Researcher: What surface does the binder cover on this DUF2187 domain-containing protein from Pediococcus stilesii?

Modeller: Mostly strands and loops, with nonpolar side chains among lysines and asparagines. The structures and outcomes here all come from computation, and none is confirmed by experiment.

Researcher: The target is MMATLNINCIVKCKKSKDLKKPFVGKVIEVTDEYVVVNILNNDPSERYIAYGIDYTTQVDNCDVNQVNIRHIGKR

The starting minibinder, our first reference, is NPNPEDLRIVEISIDDMLRRAARRLGGLSSEQSMDVLAHIYAILDVQGVELDKLKRTARISRRMAREVVEDAVENFREENQ

In silico complex, binder last:
């Protein structure tokens, strides 16, 4: 694995097993092929789906992008 | 001097923070909005801010919420240079 997805990373997901629109999640499990994420912010059109799966879904690694934070605090 | 009211912990909408960031950036596409939103969540997470997933709110001061928006805007700009 070249770039690593770690537990507790905030990620942008293109889609998942259950959600077909982009969302923001937090990684709770990592495998070689997919991650399991806790959904933090999903498209309103999919809110009942997200609720029904208890805000937990599986995302293929190719659909996951890490968020890079370079600056925290005042400049 | 900071306004004392700005230091009180309140319930702040994450969608409002996104809208404020979007205004600072001159409007955003749907894809750009998702990028900025992900930055907001990452910054809040690093700072240990309490979130409510269903309401999409953060328990945070107004001063800190402004700082989160400023940080999200700056990080977005640097990634898109």
């Amino acid at each position: 694995m070249m770039a690593t997805l770690n537990i507790n990373c905030i990620v942008k997901c293109k889609k998942s097993k259950d959600l077909k629109k982009p969302f923001v999640g937090k990684v709770i499990e990592v495998t070689d092929e997919y991650v399991v994420v806790n959904i933090l912010n999903n498209d309103p059109s999919e809110r009942y789906i997200a609720y029904g799966i208890d805000y937990t879904t599986q995302v293929d690694n190719c659909d996951v992008n890490q968020v890079n934070i370079r600056h925290i605090g005042k400049r | 001097n900071p306004n004392p009211e700005d230091l009180r912990i309140v319930e702040i909408s994450i969608d409002d923070m996104l809208r404020r960031a979007a205004r600072r950036l001159g409007g955003l596409s749907s894809e750009q909005s998702m990028d900025v939103l992900a930055h907001i969540y990452a910054i809040l997470d690093v700072q240990g801010v309490e979130l409510d997933k269903l309401k999409r709110t953060a328990r945070i001061s107004r001063r800190m919420a402004r700082e989160v928006v400023e940080d999200a805007v700056e990080n977005f700009r640097e990634e898109n240079q």

What do the binder mutations A38M and E74Q do?

Modeller: In helix 2, A38 grazes target I10, K12, V24 and V67; in helix 3, E74 touches target H71. Predicted affinity is about unchanged. M38 reaches V11, K12 and V67 and Q74 keeps H71, but neighbouring contacts fade, perhaps offsetting the added bulk.

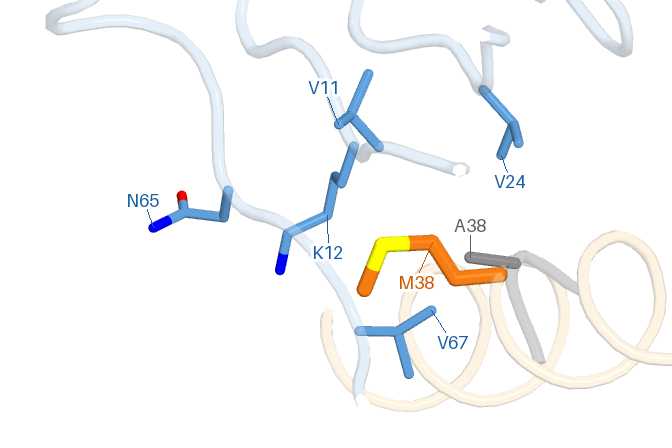
A38M near target V11, K12 and V67, with the old side chain gray, the new orange and target residues blue, as in every close-up. These views use one predicted model apiece and draw its polar contacts as dashes; the text counts only contacts that most of the models share.

Researcher: And L37Q with Q47I?

Modeller: Both are in helix 2: L37 lies against target V24 and N41, and Q47 skims I72. This design is expected to be a weaker binder. I47 still only skims I72. Q37 leaves V24 and hydrogen-bonds to N41, possibly displacing binder Y41, which loses both partners.

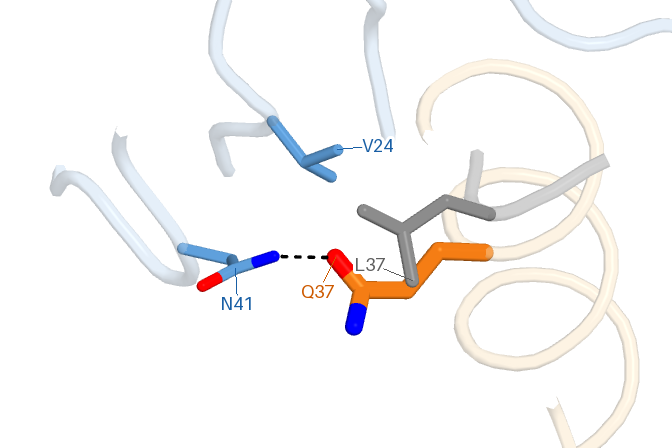
L37Q beside target V24 and N41.

Researcher: What about R63K?

Modeller: R63, in helix 3, has no lasting target contact. Predicted affinity holds level. Lysine keeps the charge and also stays clear, though binder E67 gains a salt bridge to target R75.

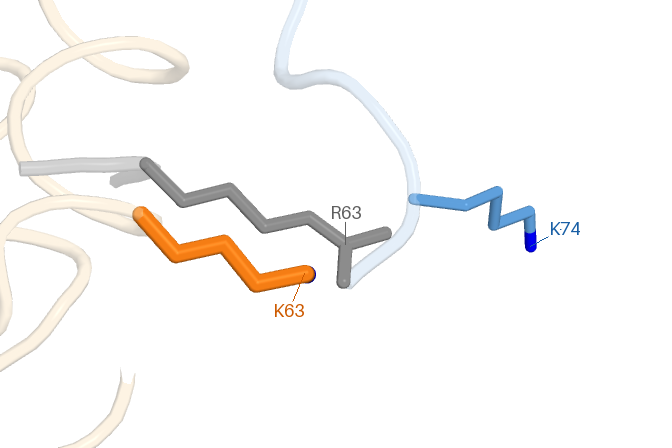
R63K with target K74.

Researcher: How does M34F fare?

Modeller: M34, in helix 2, rests on target K12, P22 and F23. The mutation is expected to enhance affinity, and this design becomes the reference. F34 keeps those partners and adds V24, so a broad, rigid ring probably covers this patch better than flexible methionine.

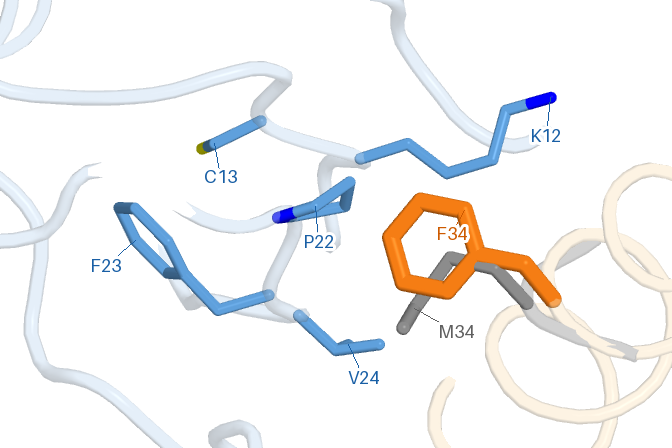
M34F among target K12, P22, F23 and V24.

Researcher: What happens with L54R?

Modeller: L54, in the loop after helix 2, brushes target Y51 and Y55. There is no appreciable predicted change. R54 settles against Y51, but this peripheral contact seems to add little.

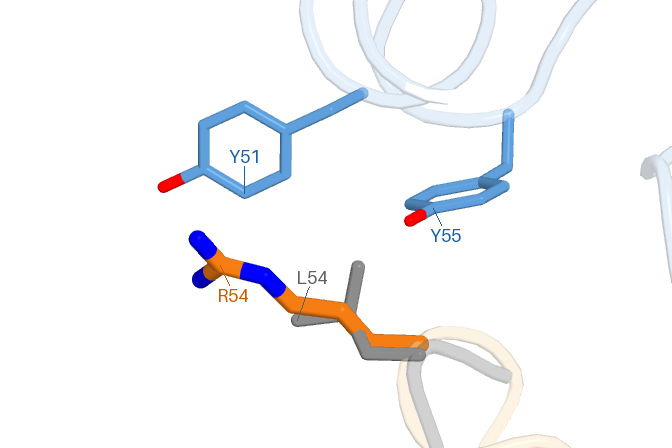
L54R near target Y51 and Y55.

Researcher: And I43Q with K53M?

Modeller: I43, in helix 2, touches target I69 and I72. Loop residue K53 hydrogen-bonds to target N38 and the I39 backbone and leans on Y55. The pair brings a large predicted loss. M53 trades those contacts for L40, while Q43 keeps its partners. A polar amide between isoleucines may be costly, but the two effects cannot be separated.

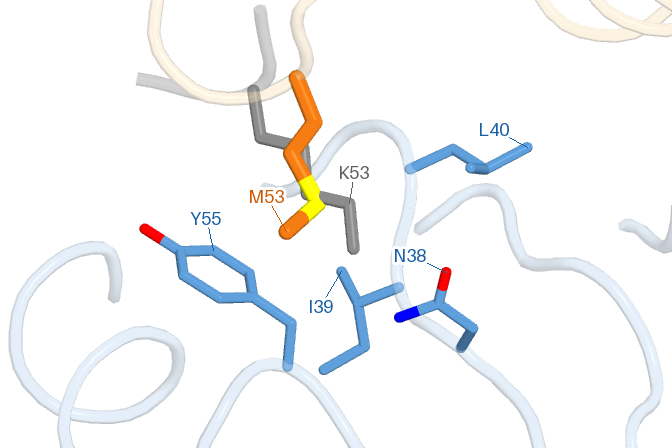
K53M near target N38, I39, L40 and Y55.

Researcher: What does M64K do?

Modeller: M64, in helix 3, makes no consistent target contact. Predicted affinity is much lower. K64 makes none either, yet binder Y41 and K53 lose their hydrogen bonds. Direct contacts don't explain this; methionine may support the binder's own fold.

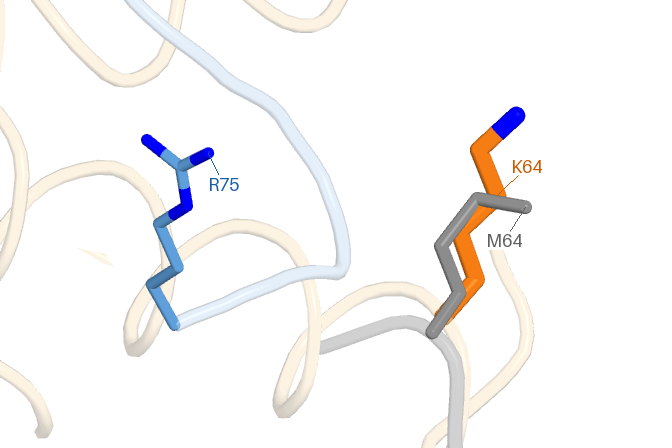
M64K with target R75.

Researcher: How about H39Y with Q47H?

Modeller: Along helix 2, H39 meets target V67, and Q47 skims I72. Together they give a predicted gain and a new reference. Y39 spans V67 and I69, while H47 and binder V46 engage I72. Fuller coverage of this nonpolar loop probably helps, though neither mutation can be credited alone.

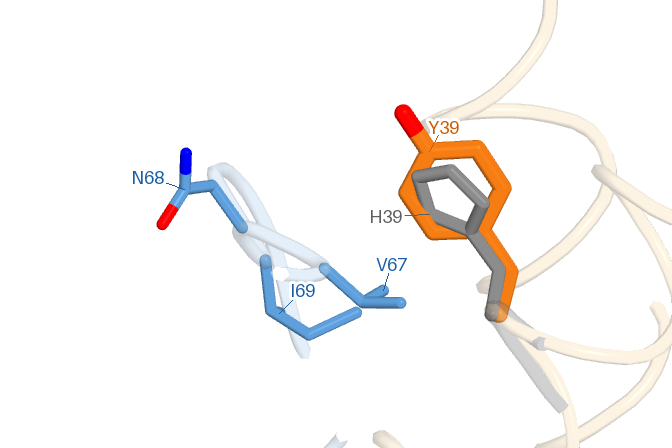
H39Y beside target V67, N68 and I69.

Researcher: And D45N?

Modeller: D45, in helix 2, touches target I10 and forms a salt bridge with K26. Predicted affinity is similar. N45 keeps I10 and hydrogen-bonds to K26 and the N8 backbone, apparently making up for the lost charge.

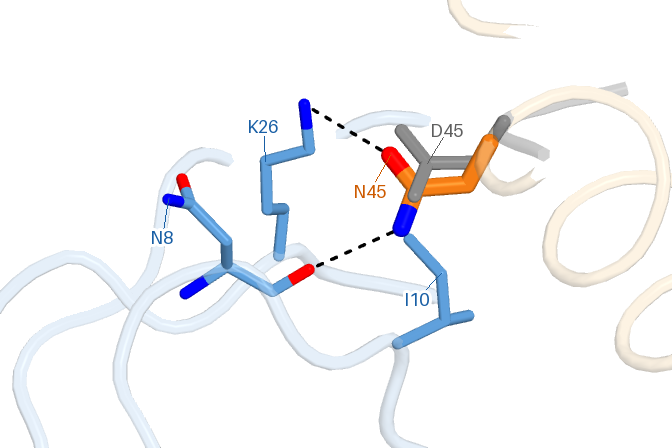
D45N among target N8, I10 and K26.

Researcher: What about D35Y with L37F?

Modeller: In helix 2, D35 forms a salt bridge with target K12, and L37 touches V24. The design is expected to be a far weaker binder. Y35 hardly reaches K12, F37 shifts to N41, and binder F34 loses V24. The missing charge pair, crowding by the rings, or both could be responsible.

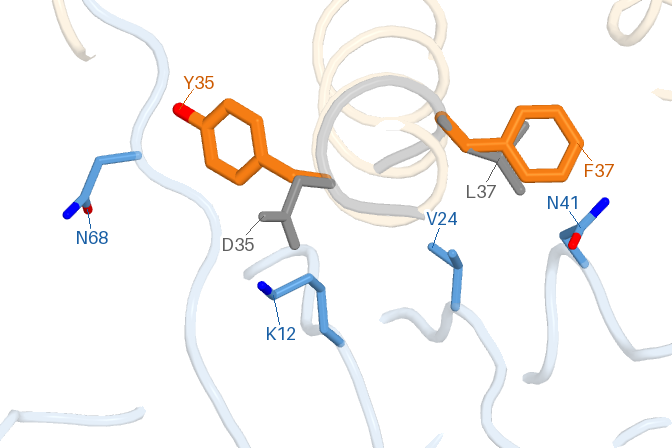
D35Y and L37F near target K12, V24 and N41.

Researcher: What do L18T and K53P do?

Modeller: L18, in helix 1, has no regular target partner; K53 bonds to target N38 and I39 and touches Y55. Predicted affinity stays about the same. T18 remains clear, while P53 rests on L40 and Y55 and binder L51 and L54 add contacts. The lysine's hydrogen bonds therefore look replaceable.

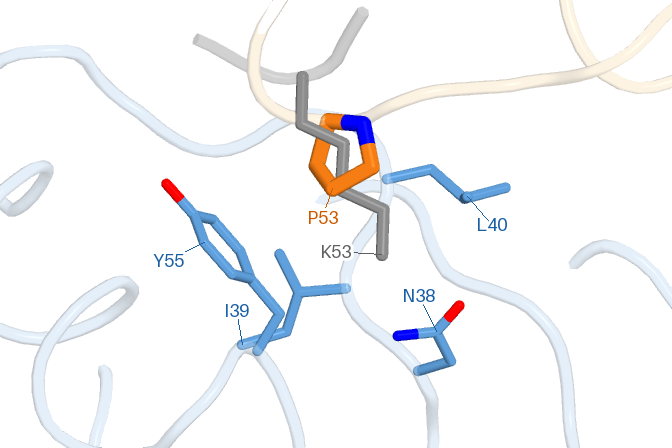
K53P near target N38, I39, L40 and Y55.

Researcher: And I43W?

Modeller: I43 bridges target I69 and I72. The mutation is expected to reduce affinity. W43 keeps only I69, and binder H47 also loses I72, suggesting that tryptophan is too bulky here.

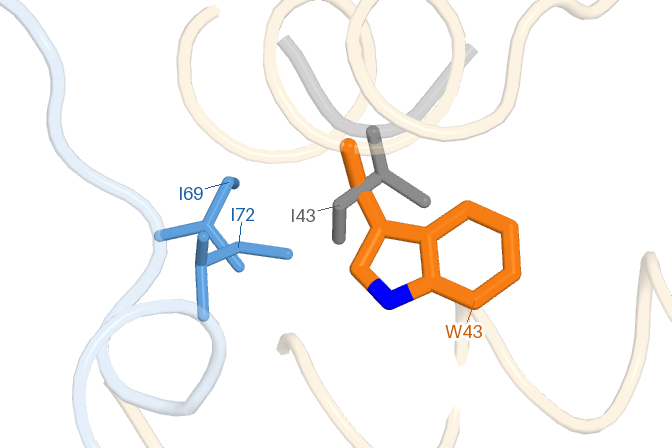
I43W beside target I69 and I72.

Researcher: How does Y39F compare?

Modeller: Y39 covers target V67 and I69. Predicted affinity is essentially unchanged. F39 covers both too, so the hydroxyl seems dispensable.

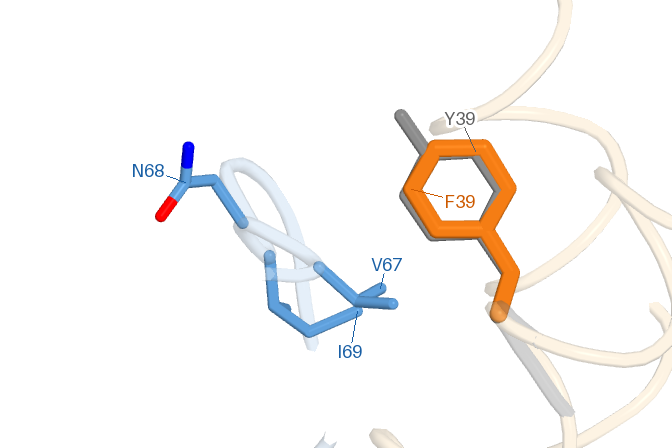
Y39F beside target V67, N68 and I69.

Researcher: What about E70Q?

Modeller: E70, in helix 3, lacks a persistent target contact. The design is expected to bind about equally well. Q70 lacks one too, so this charge probably matters little.

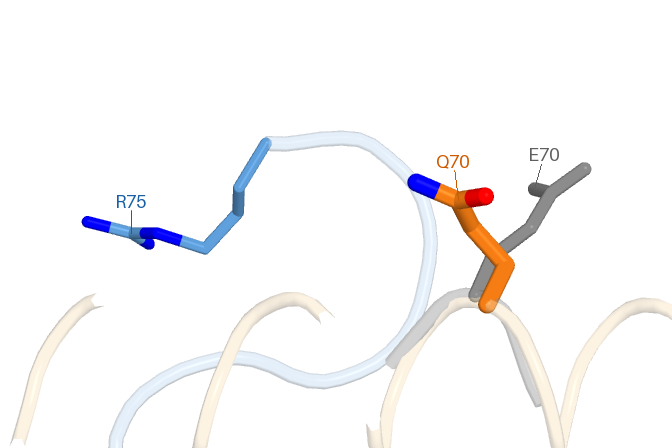
E70Q with target R75.

Researcher: And Y41R with K53I?

Modeller: Y41, in helix 2, lies across target V24, L40 and N41 and hydrogen-bonds to N41; K53 engages N38, I39 and Y55. The predicted loss is large. No reliable binding arrangement emerges, so the new contacts are unknown. Since position 53 tolerates proline, replacing the ring with a charge is the likelier cause, though that is not isolated.

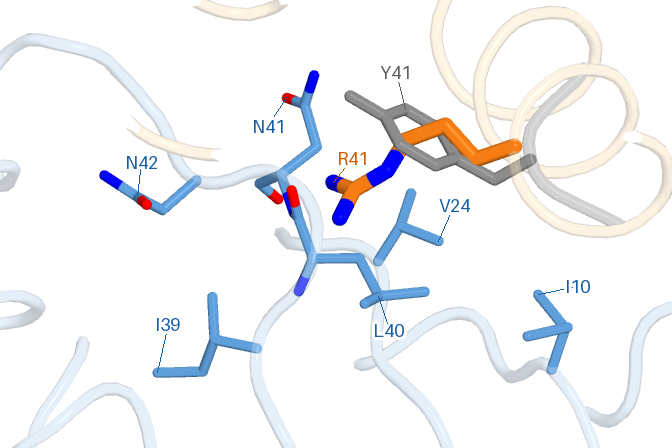
Y41R laid onto the reference's pose, near target V24, L40 and N41.

Researcher: What happens with F34I and D45E?

Modeller: F34 covers target K12, P22, F23 and V24; D45 touches I10 and pairs with K26. Predicted affinity is lower. E45 preserves both contacts, whereas I34 retains only K12, which points to the lost ring as the probable cause.

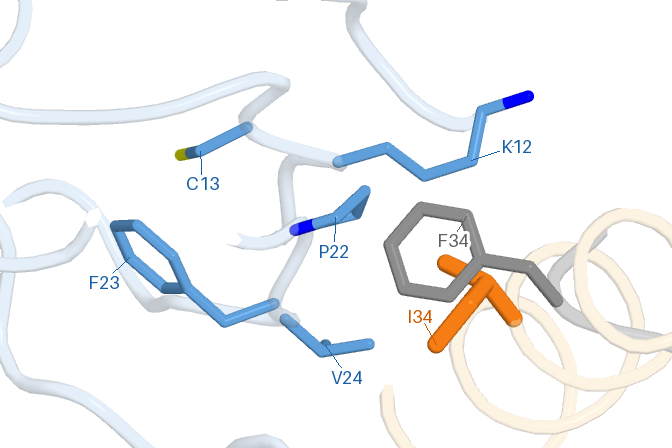
F34I among target K12, P22, F23 and V24.

Researcher: Which design is best overall?

Modeller: The one carrying M34F, H39Y and Q47H, with a confidently modelled interface and much higher predicted affinity than the start: NPNPEDLRIVEISIDDMLRRAARRLGGLSSEQSFDVLAYIYAILDVHGVELDKLKRTARISRRMAREVVEDAVENFREENQ

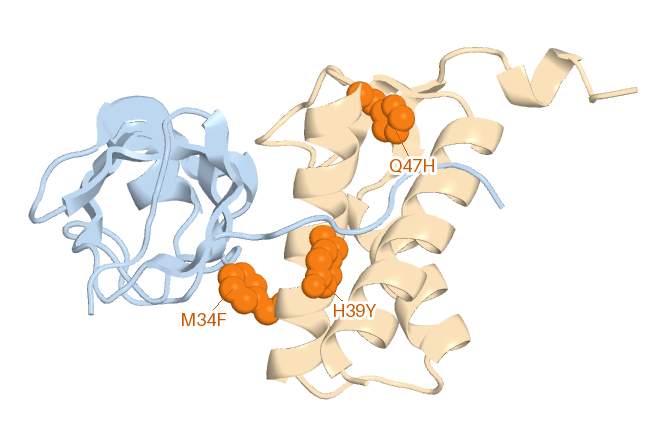
The final complex, with the target pale blue, the binder pale orange and side chains that differ from the start as orange spheres.

Researcher: So what does this target want from a binder?

Modeller: The predictions favor broad coverage by helix 2. That means phenylalanine at 34 over target K12, P22, F23 and V24, tyrosine or phenylalanine at 39 over V67 and I69, and I43 and H47 against I72. They favor keeping Y41 across V24, L40 and N41, along with L37 and the D35 salt bridge to K12, though the evidence for these comes from paired mutations. Position 45 accepts aspartate or asparagine facing target K26. Binder D71 and N75 supply backbone hydrogen bonds to the target's R70–G73 stretch, but their importance is untested.

The predictions disfavor tryptophan at 43 and lysine at 64, even though 64 has no lasting target contact. Less certainly, they disfavor isoleucine at 34, glutamine at 43, arginine at 41, and rings at both 35 and 37.